# Interface edits in a minibinder against a Cellulomonas helix-turn-helix protein

The target was an HTH cro/C1-type domain-containing protein from Cellulomonas, possibly represented by a single domain.

Target sequence: MRVKDPSLLRERRVRRRLTQRELAFLVRRSQATVWQLESGRLRTVSPQLARAIADRLDTPCSDLFEPRPAHDGPDDPTTPDTPAGGPA

The starting design was a helical minibinder of 77 residues: SNRYLRELIRDLRALGYPEDEVRSLYRMLADYFGPGASPEIVARAAYAMARFFLDNDPSTEEAERKLRELKRRLVLR

Co-folded model of the target and the binder:
């Protein structure tokens, strides 16, 4: 999944009255990760993290995140940078 | 092959950072610093940023300021 609009991500967090630290705790990530997502410095997240963030922000996942561009699938396996980050 | 990244992962995992987050932080800093920054410099900056977040609970602006300071001190001399 890719972040559609980092500014919207920040806006929805502020609207829910969550700090970056609180959101990070709720989705079991570091505060630095939430900061990176909201600053646009990290654009790619696992589908699990995308859903967890969207749920905590009470926002449809499709509003905040989009599928990665075409050919991130098996047809042309050129990007093995999706870590098996586990169920957390 | 990147021993500085491996050592960074070990050190930050000891502080509670998951490996995938350490890799994301390292990559972000490598991209931000540009191709002239050595893996050692990138790893030092990643550790400093991780410590900054742990020790200070910074605002977004404070974190951005720290990032600019690290680039100035470690990359631009």
């Amino acid at each position: 999944m890719r972040v559609k609009d980092p500014s919207l991500l920040r806006e929805r967090r502020v609207r829910r009255r969550l700090t970056q630290r609180e959101l990070a705790f709720l989705v079991r990530r570091s505060q630095a990760t939430v900061w990176q997502l909201e600053s646009g410095r990290l654009r790619t997240v696992s589908p699990q993290l995308a859903r967890a963030i969207a749920d905590r922000l009470d926002t449809p996942c499709s509003d905040l995140f989009e599928p990665r561009p075409a050919h991130d699938g098996p047809d042309d396996p050129t990007t093995p940078d999706t870590p098996a980050g586990g169920p957390a | 092959s990147n021993r500085y990244l491996r050592e960074l992962i070990r050190d930050l995992r000891a502080l509670g950072y998951p490996e995938d987050e350490v890799r994301s932080l390292y990559r972000m800093l490598a991209d931000y610093f540009g191709p002239g920054a050595s893996p050692e410099i990138v790893a030092r900056a990643a550790y400093a940023m991780a410590r900054f977040f742990l020790d200070n609970d910074p605002s977004t602006e404070e974190a951005e300021r720290k990032l600019r300071e690290l680039k100035r001190r470690l990359v631009l001399r």

The site on the target included helical residues Q20, R21, Q31, A32, W35 and Q36, together with loop residues R29, S30 and R41. All structures were computed, and effects on binding were estimated from the modelled interfaces rather than measured. Each trial edited the working design, the best binder up to that point.

## 1. Positions 53 and 64

Changing F to L at position 53 and E to Q at position 64 was predicted to weaken binding. The binder's F53, in helix 3, had rested against target Q31, A32 and W35, while its E64, in helix 4, touched target W35 and formed a salt bridge with R41. The variant could not be placed reliably, perhaps owing to the missing ring, the missing charge or both.

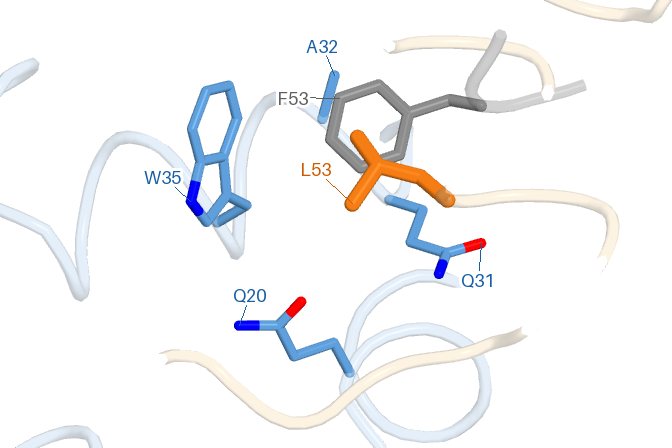
F to L at position 53 near target Q31, A32 and W35, with the old side chain gray, the new one orange and target residues blue. Here and below, any dashes link polar atoms that lie close in one sampled model; some don't hold up in repeat predictions, and the text doesn't count them.

## 2. Positions 53 and 64

With F to Y at position 53 and E to Y at position 64, the design underperformed in silico. No dependable pose emerged. Tyrosine preserved a ring at position 53 but added a hydroxyl, and at position 64 it removed the charge that had paired with target R41. Either could have contributed.

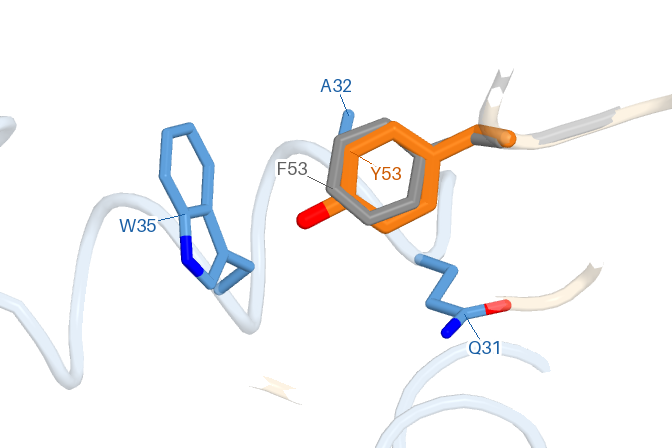
F to Y at position 53, laid onto the earlier pose beside target Q31, A32 and W35.

## 3. Position 61

The edit E to P at position 61 gave a predicted loss. The binder's E61 had no persistent target contact, yet the variant's placement became uncertain. Proline restricts the backbone and may have disturbed the start of helix 4, where the neighbouring T60 hydrogen-bonded to target Q20.

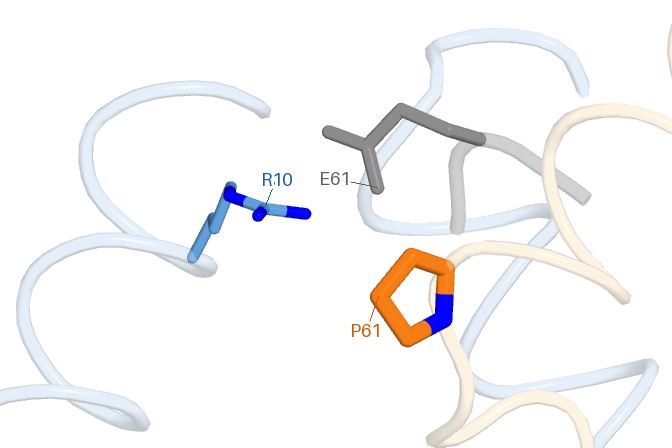
E to P at position 61, laid onto the earlier pose with target R10.

## 4. Positions 20 and 57

After D to E at position 20 and D to F at position 57, the modelled interaction got weaker. The binder's D20 had formed a salt bridge with target R29, and its loop residue D57 had paired with target R21 and hydrogen-bonded to Q31. The variant had no convincing pose; the longer acid or the bulky ring may have fitted poorly.

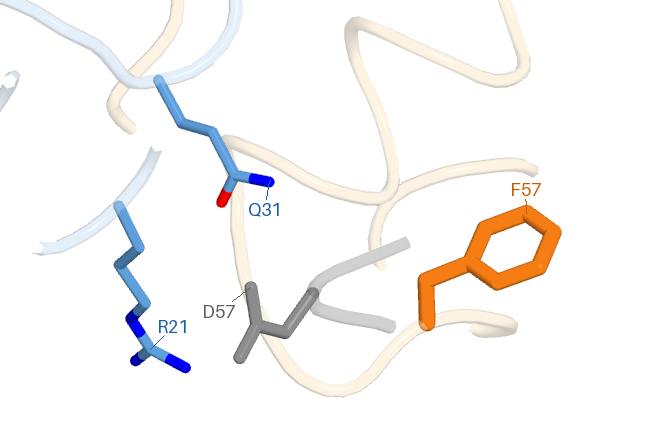
D to F at position 57, laid onto the earlier pose beside target R21 and Q31.

## 5. Position 28

The variant with M to Q at position 28 was expected to be a weaker binder. M28, in the binder's helix 2, had lain against target W35, Q36 and R41, and the edited complex was poorly defined. Glutamine has a similar reach, but its polar tip may have suited that surface less well.

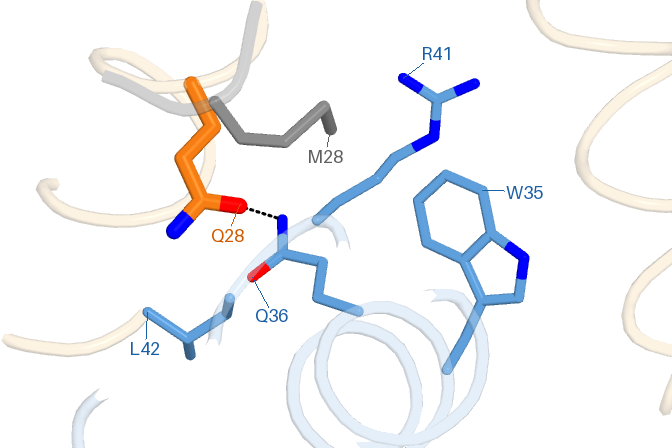
M to Q at position 28, with target W35, Q36, R41 and L42.

## 6. Positions 21 and 32

Combining E to Q at position 21 with Y to W at position 32 produced a predicted loss. The binder's E21 had touched target R29 and hydrogen-bonded to the side chain and backbone of S30, whereas its Y32 only grazed target R41. The new arrangement was uncertain, possibly because an amide accepts hydrogen bonds less strongly or because tryptophan needed more room.

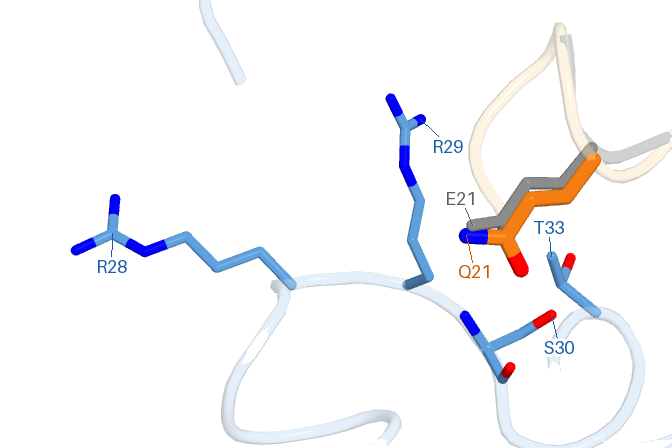
E to Q at position 21, laid onto the earlier pose near target R29, S30 and T33.

## 7. Position 53

On its own, F to Y at position 53 was predicted to weaken binding. One added hydroxyl was enough to leave the binder without a reliable pose. This suggested that the surface formed by target Q31, A32 and W35 had little room for it, or offered it no hydrogen-bond partner.

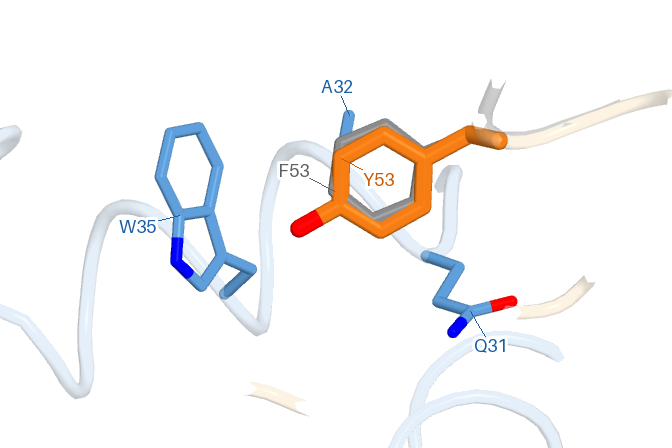
F to Y at position 53, with target Q31, A32 and W35.

## 8. Position 63

A to L at position 63 underperformed in silico. The methyl group of binder A63 had sat directly against target W35. The leucine variant could not be positioned with confidence, plausibly because the larger side chain crowded the tryptophan.

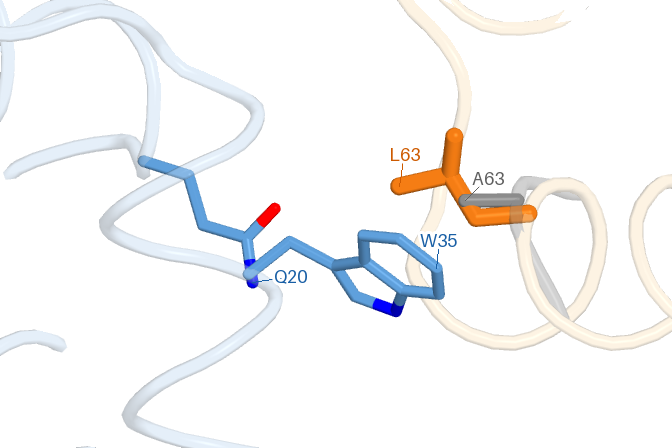
A to L at position 63, with target Q20 and W35.

## 9. Positions 17 and 53

Changing Y to W at position 17 and F to S at position 53 weakened the modelled interaction. The binder's Y17 had leaned on target S30, and the variant's contacts were unresolved. Serine probably could not replace the ring against target W35, although the larger residue at position 17 may also have mattered. The starting sequence remained the working design.

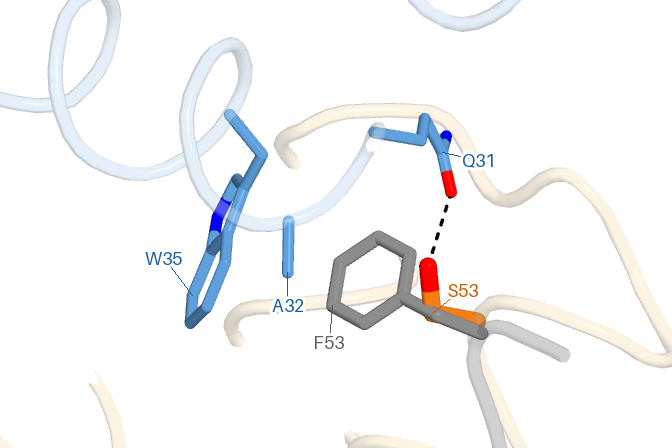
F to S at position 53, with target Q31, A32 and W35.

## 10. Positions 28 and 60

Changing M to T at position 28 and T to S at position 60 was predicted to strengthen binding. The binder's T28 stayed against target Q36 and R41, gave up contact with W35 and gained a hydrogen bond to Q36. Its S60 preserved the bond to target Q20. Elsewhere, binder S24 also bonded to target Q36, while binder L67 lost contact with target R41.

A short side chain bearing a hydroxyl may have matched the amide of target Q36 better than the longer methionine or glutamine, but neither edit was tested alone. Both were carried forward.

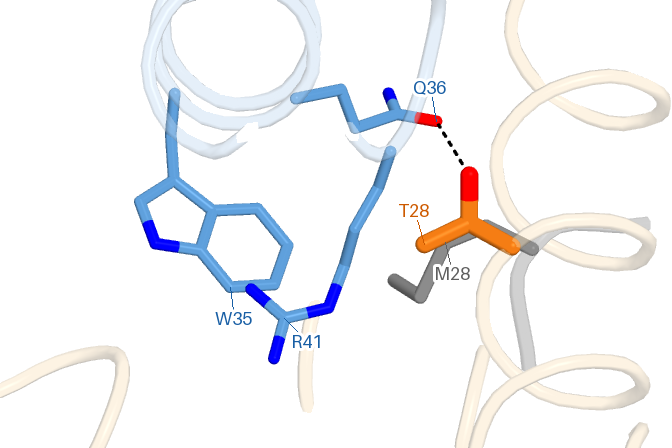
M to T at position 28, with target W35, Q36 and R41.

## 11. Positions 29 and 76

With L to V at position 29 and L to D at position 76, the variant outperformed the working design in silico. Neither position made a lasting target contact before or after, and binder L67 lost its contact with target W35, so the contacts did not explain the result. Both edits were kept.

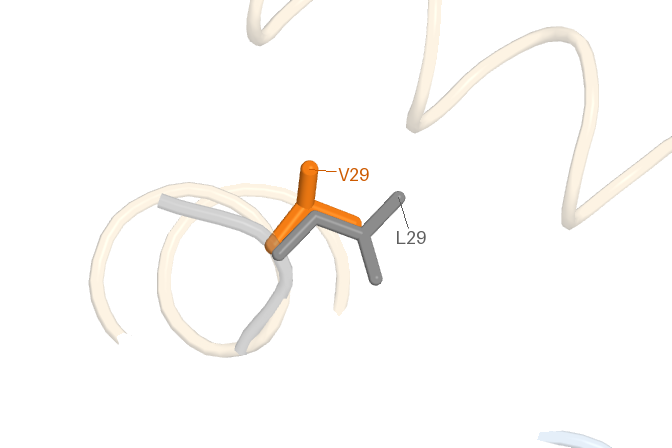
L to V at position 29, with no target residue close enough to be drawn.

## 12. Positions 17 and 64

Y to V at position 17 and E to Y at position 64 together gave a large predicted loss. In the working design, E64 both touched and hydrogen-bonded to target W35 and paired with R41. No trustworthy pose remained. Losing that acid was a plausible cause, as was losing the binder's ring beside target S30.

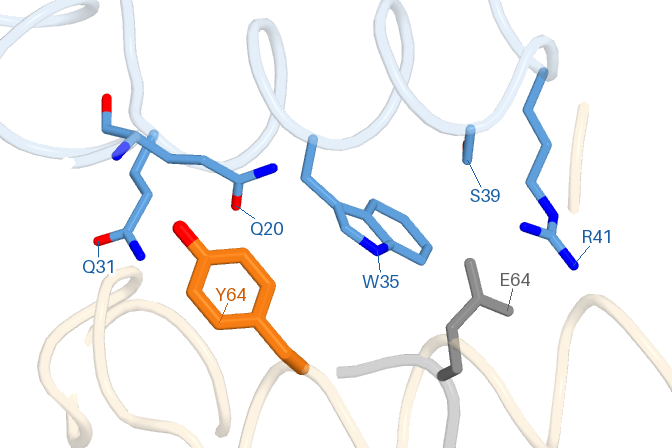
E to Y at position 64, laid onto the earlier pose near target W35, S39 and R41.

## 13. Positions 21 and 53

The variant with E to Q at position 21 and F to Y at position 53 was expected to be a much weaker binder. By then, binder E21 formed a salt bridge with target R29 and hydrogen bonds to S30 and T33. The variant's placement was unreliable. The tyrosine had already been unfavorable alone, and neutralizing the glutamate may have added to the cost.

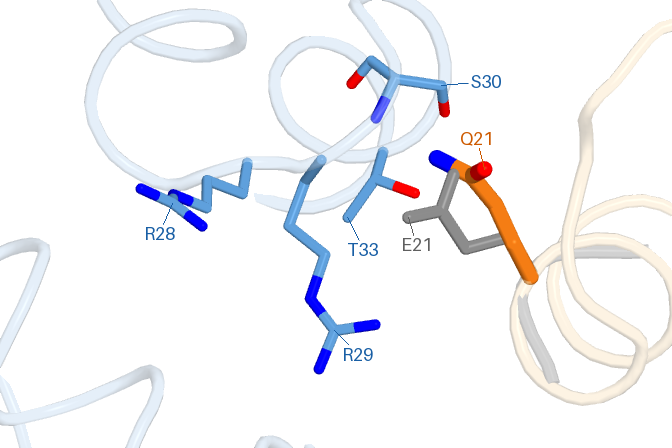
E to Q at position 21, laid onto the earlier pose near target R29, S30 and T33.

## 14. Positions 20 and 25

After D to W at position 20 and L to H at position 25, the modelled interaction got far weaker. Tryptophan could not reproduce the salt bridge to target R29, and histidine put a polar ring where leucine had only brushed target Q36. Without a well-defined complex or single edits, their effects could not be separated.

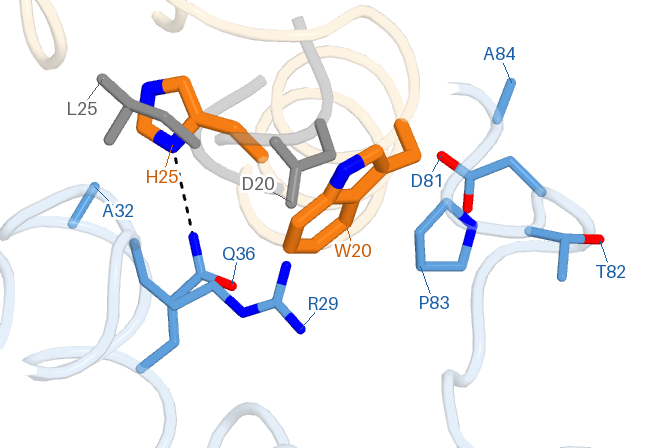
D to W at position 20 and L to H at position 25, with target residues including R29, A32 and Q36.

## 15. Position 18

The edit P to Y at position 18 gave a large predicted gain. The proline, in a binder loop, had made no consistent target contact, whereas tyrosine lay against target R29. The backbone of binder L54 also gained a hydrogen bond to target R21. Covering the long side chain of R29 probably helped, and removing proline may have let the loop adjust. The edit entered the working design.

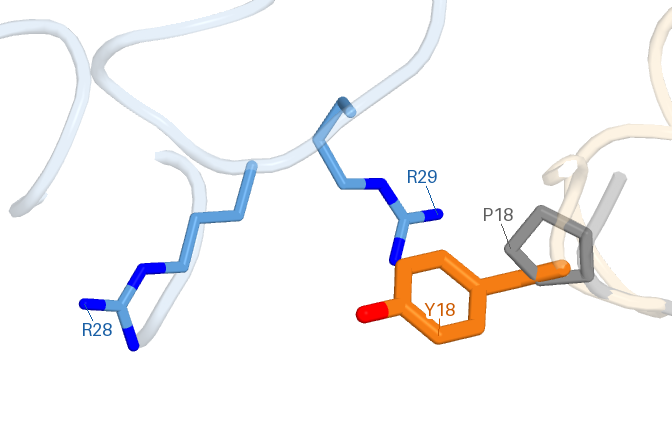
P to Y at position 18, with target R28 and R29.

## 16. Position 57

D to A at position 57 strengthened the modelled interaction. Alanine still touched target R21 but lost the salt bridge to it and the hydrogen bond to Q31. Binder Y17 and L54 both gained contact with target A88. The aspartate's polar bonds may not have repaid the cost of shedding water, and alanine avoided the bulk of the phenylalanine tried earlier. The edit was retained.

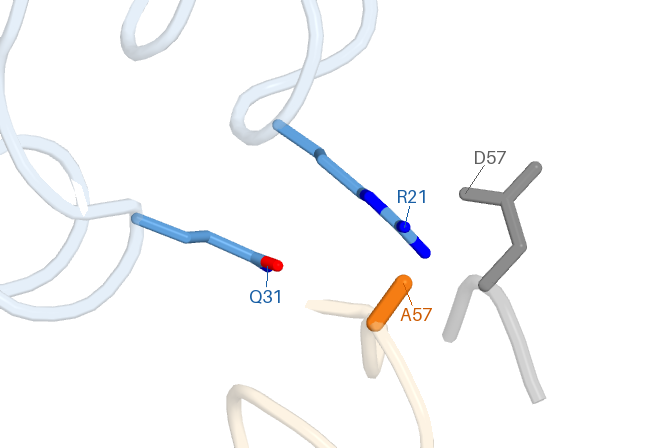
D to A at position 57, with target R21 and Q31.

## 17. Positions 7 and 18

Changing E to R at position 7 and Y to L at position 18 left predicted binding about the same. Neither residue at position 7 engaged the target steadily. Leucine kept contact with target R29 but lost tyrosine's packing against A84 and G86 and its hydrogen bonds to the A84 and G85 backbone. Binder Y17 also lost contact with target A88, and binder E21 its salt bridge to target R29.

Covering R29 may therefore have mattered more than holding the target's tail, although an offsetting effect from position 7 was possible. Neither edit was kept.

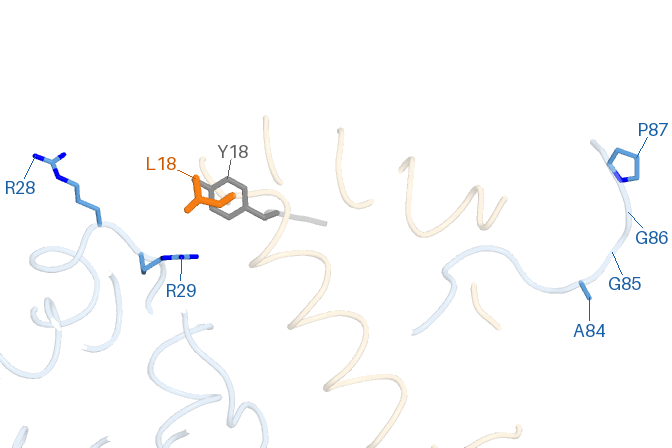
Y to L at position 18, with target R29, A84, G85 and G86.

## The resulting design

The best design came from trial 16 and was expected to be a far stronger binder than the start. It carried Y18, T28, V29, A57, S60 and D76, and its interface was predicted with confidence.

Final sequence: SNRYLRELIRDLRALGYYEDEVRSLYRTVADYFGPGASPEIVARAAYAMARFFLDNAPSSEEAERKLRELKRRLVDR

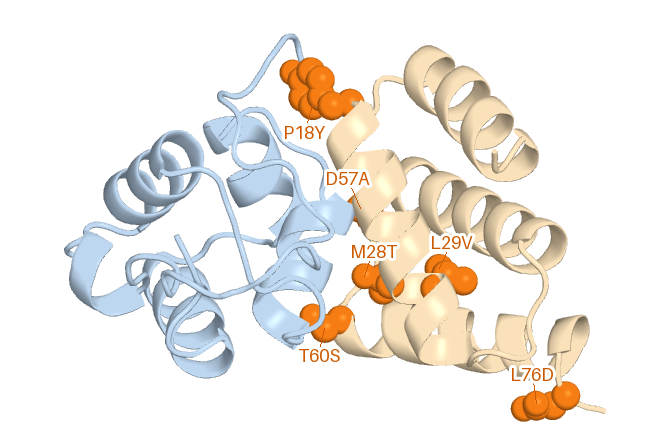
The final complex, with the target pale blue, the binder pale orange and side chains that differ from the start as orange spheres.

## What this target wants from a binder

Around target W35, the predictions favored close packing by binder F53, M49 and a small A63, with E64 also pairing with target R41. Tyrosine at position 53 and leucine at 63 were each unfavorable alone. Every replacement of E64 fared worse, though always alongside another edit, and M49 was never varied.

Around target R29 and S30, the models favored the binder's acids D20 and E21, the ring of Y17, and a side chain at position 18 able to cover the arginine. Tyrosine there had the clearest support, and leucine appeared comparable. Evidence for positions 17, 20 and 21 came only from paired edits.

Elsewhere on the binder, the predictions favored compact residues: alanine at position 57 beside target R21 and, as a pair, threonine at 28 and serine at 60, bonding to target Q36 and Q20 respectively. They argued against glutamine at position 28, proline at 61, extra bulk facing target W35 and, more tentatively, removing the acids that met target R29 and R41.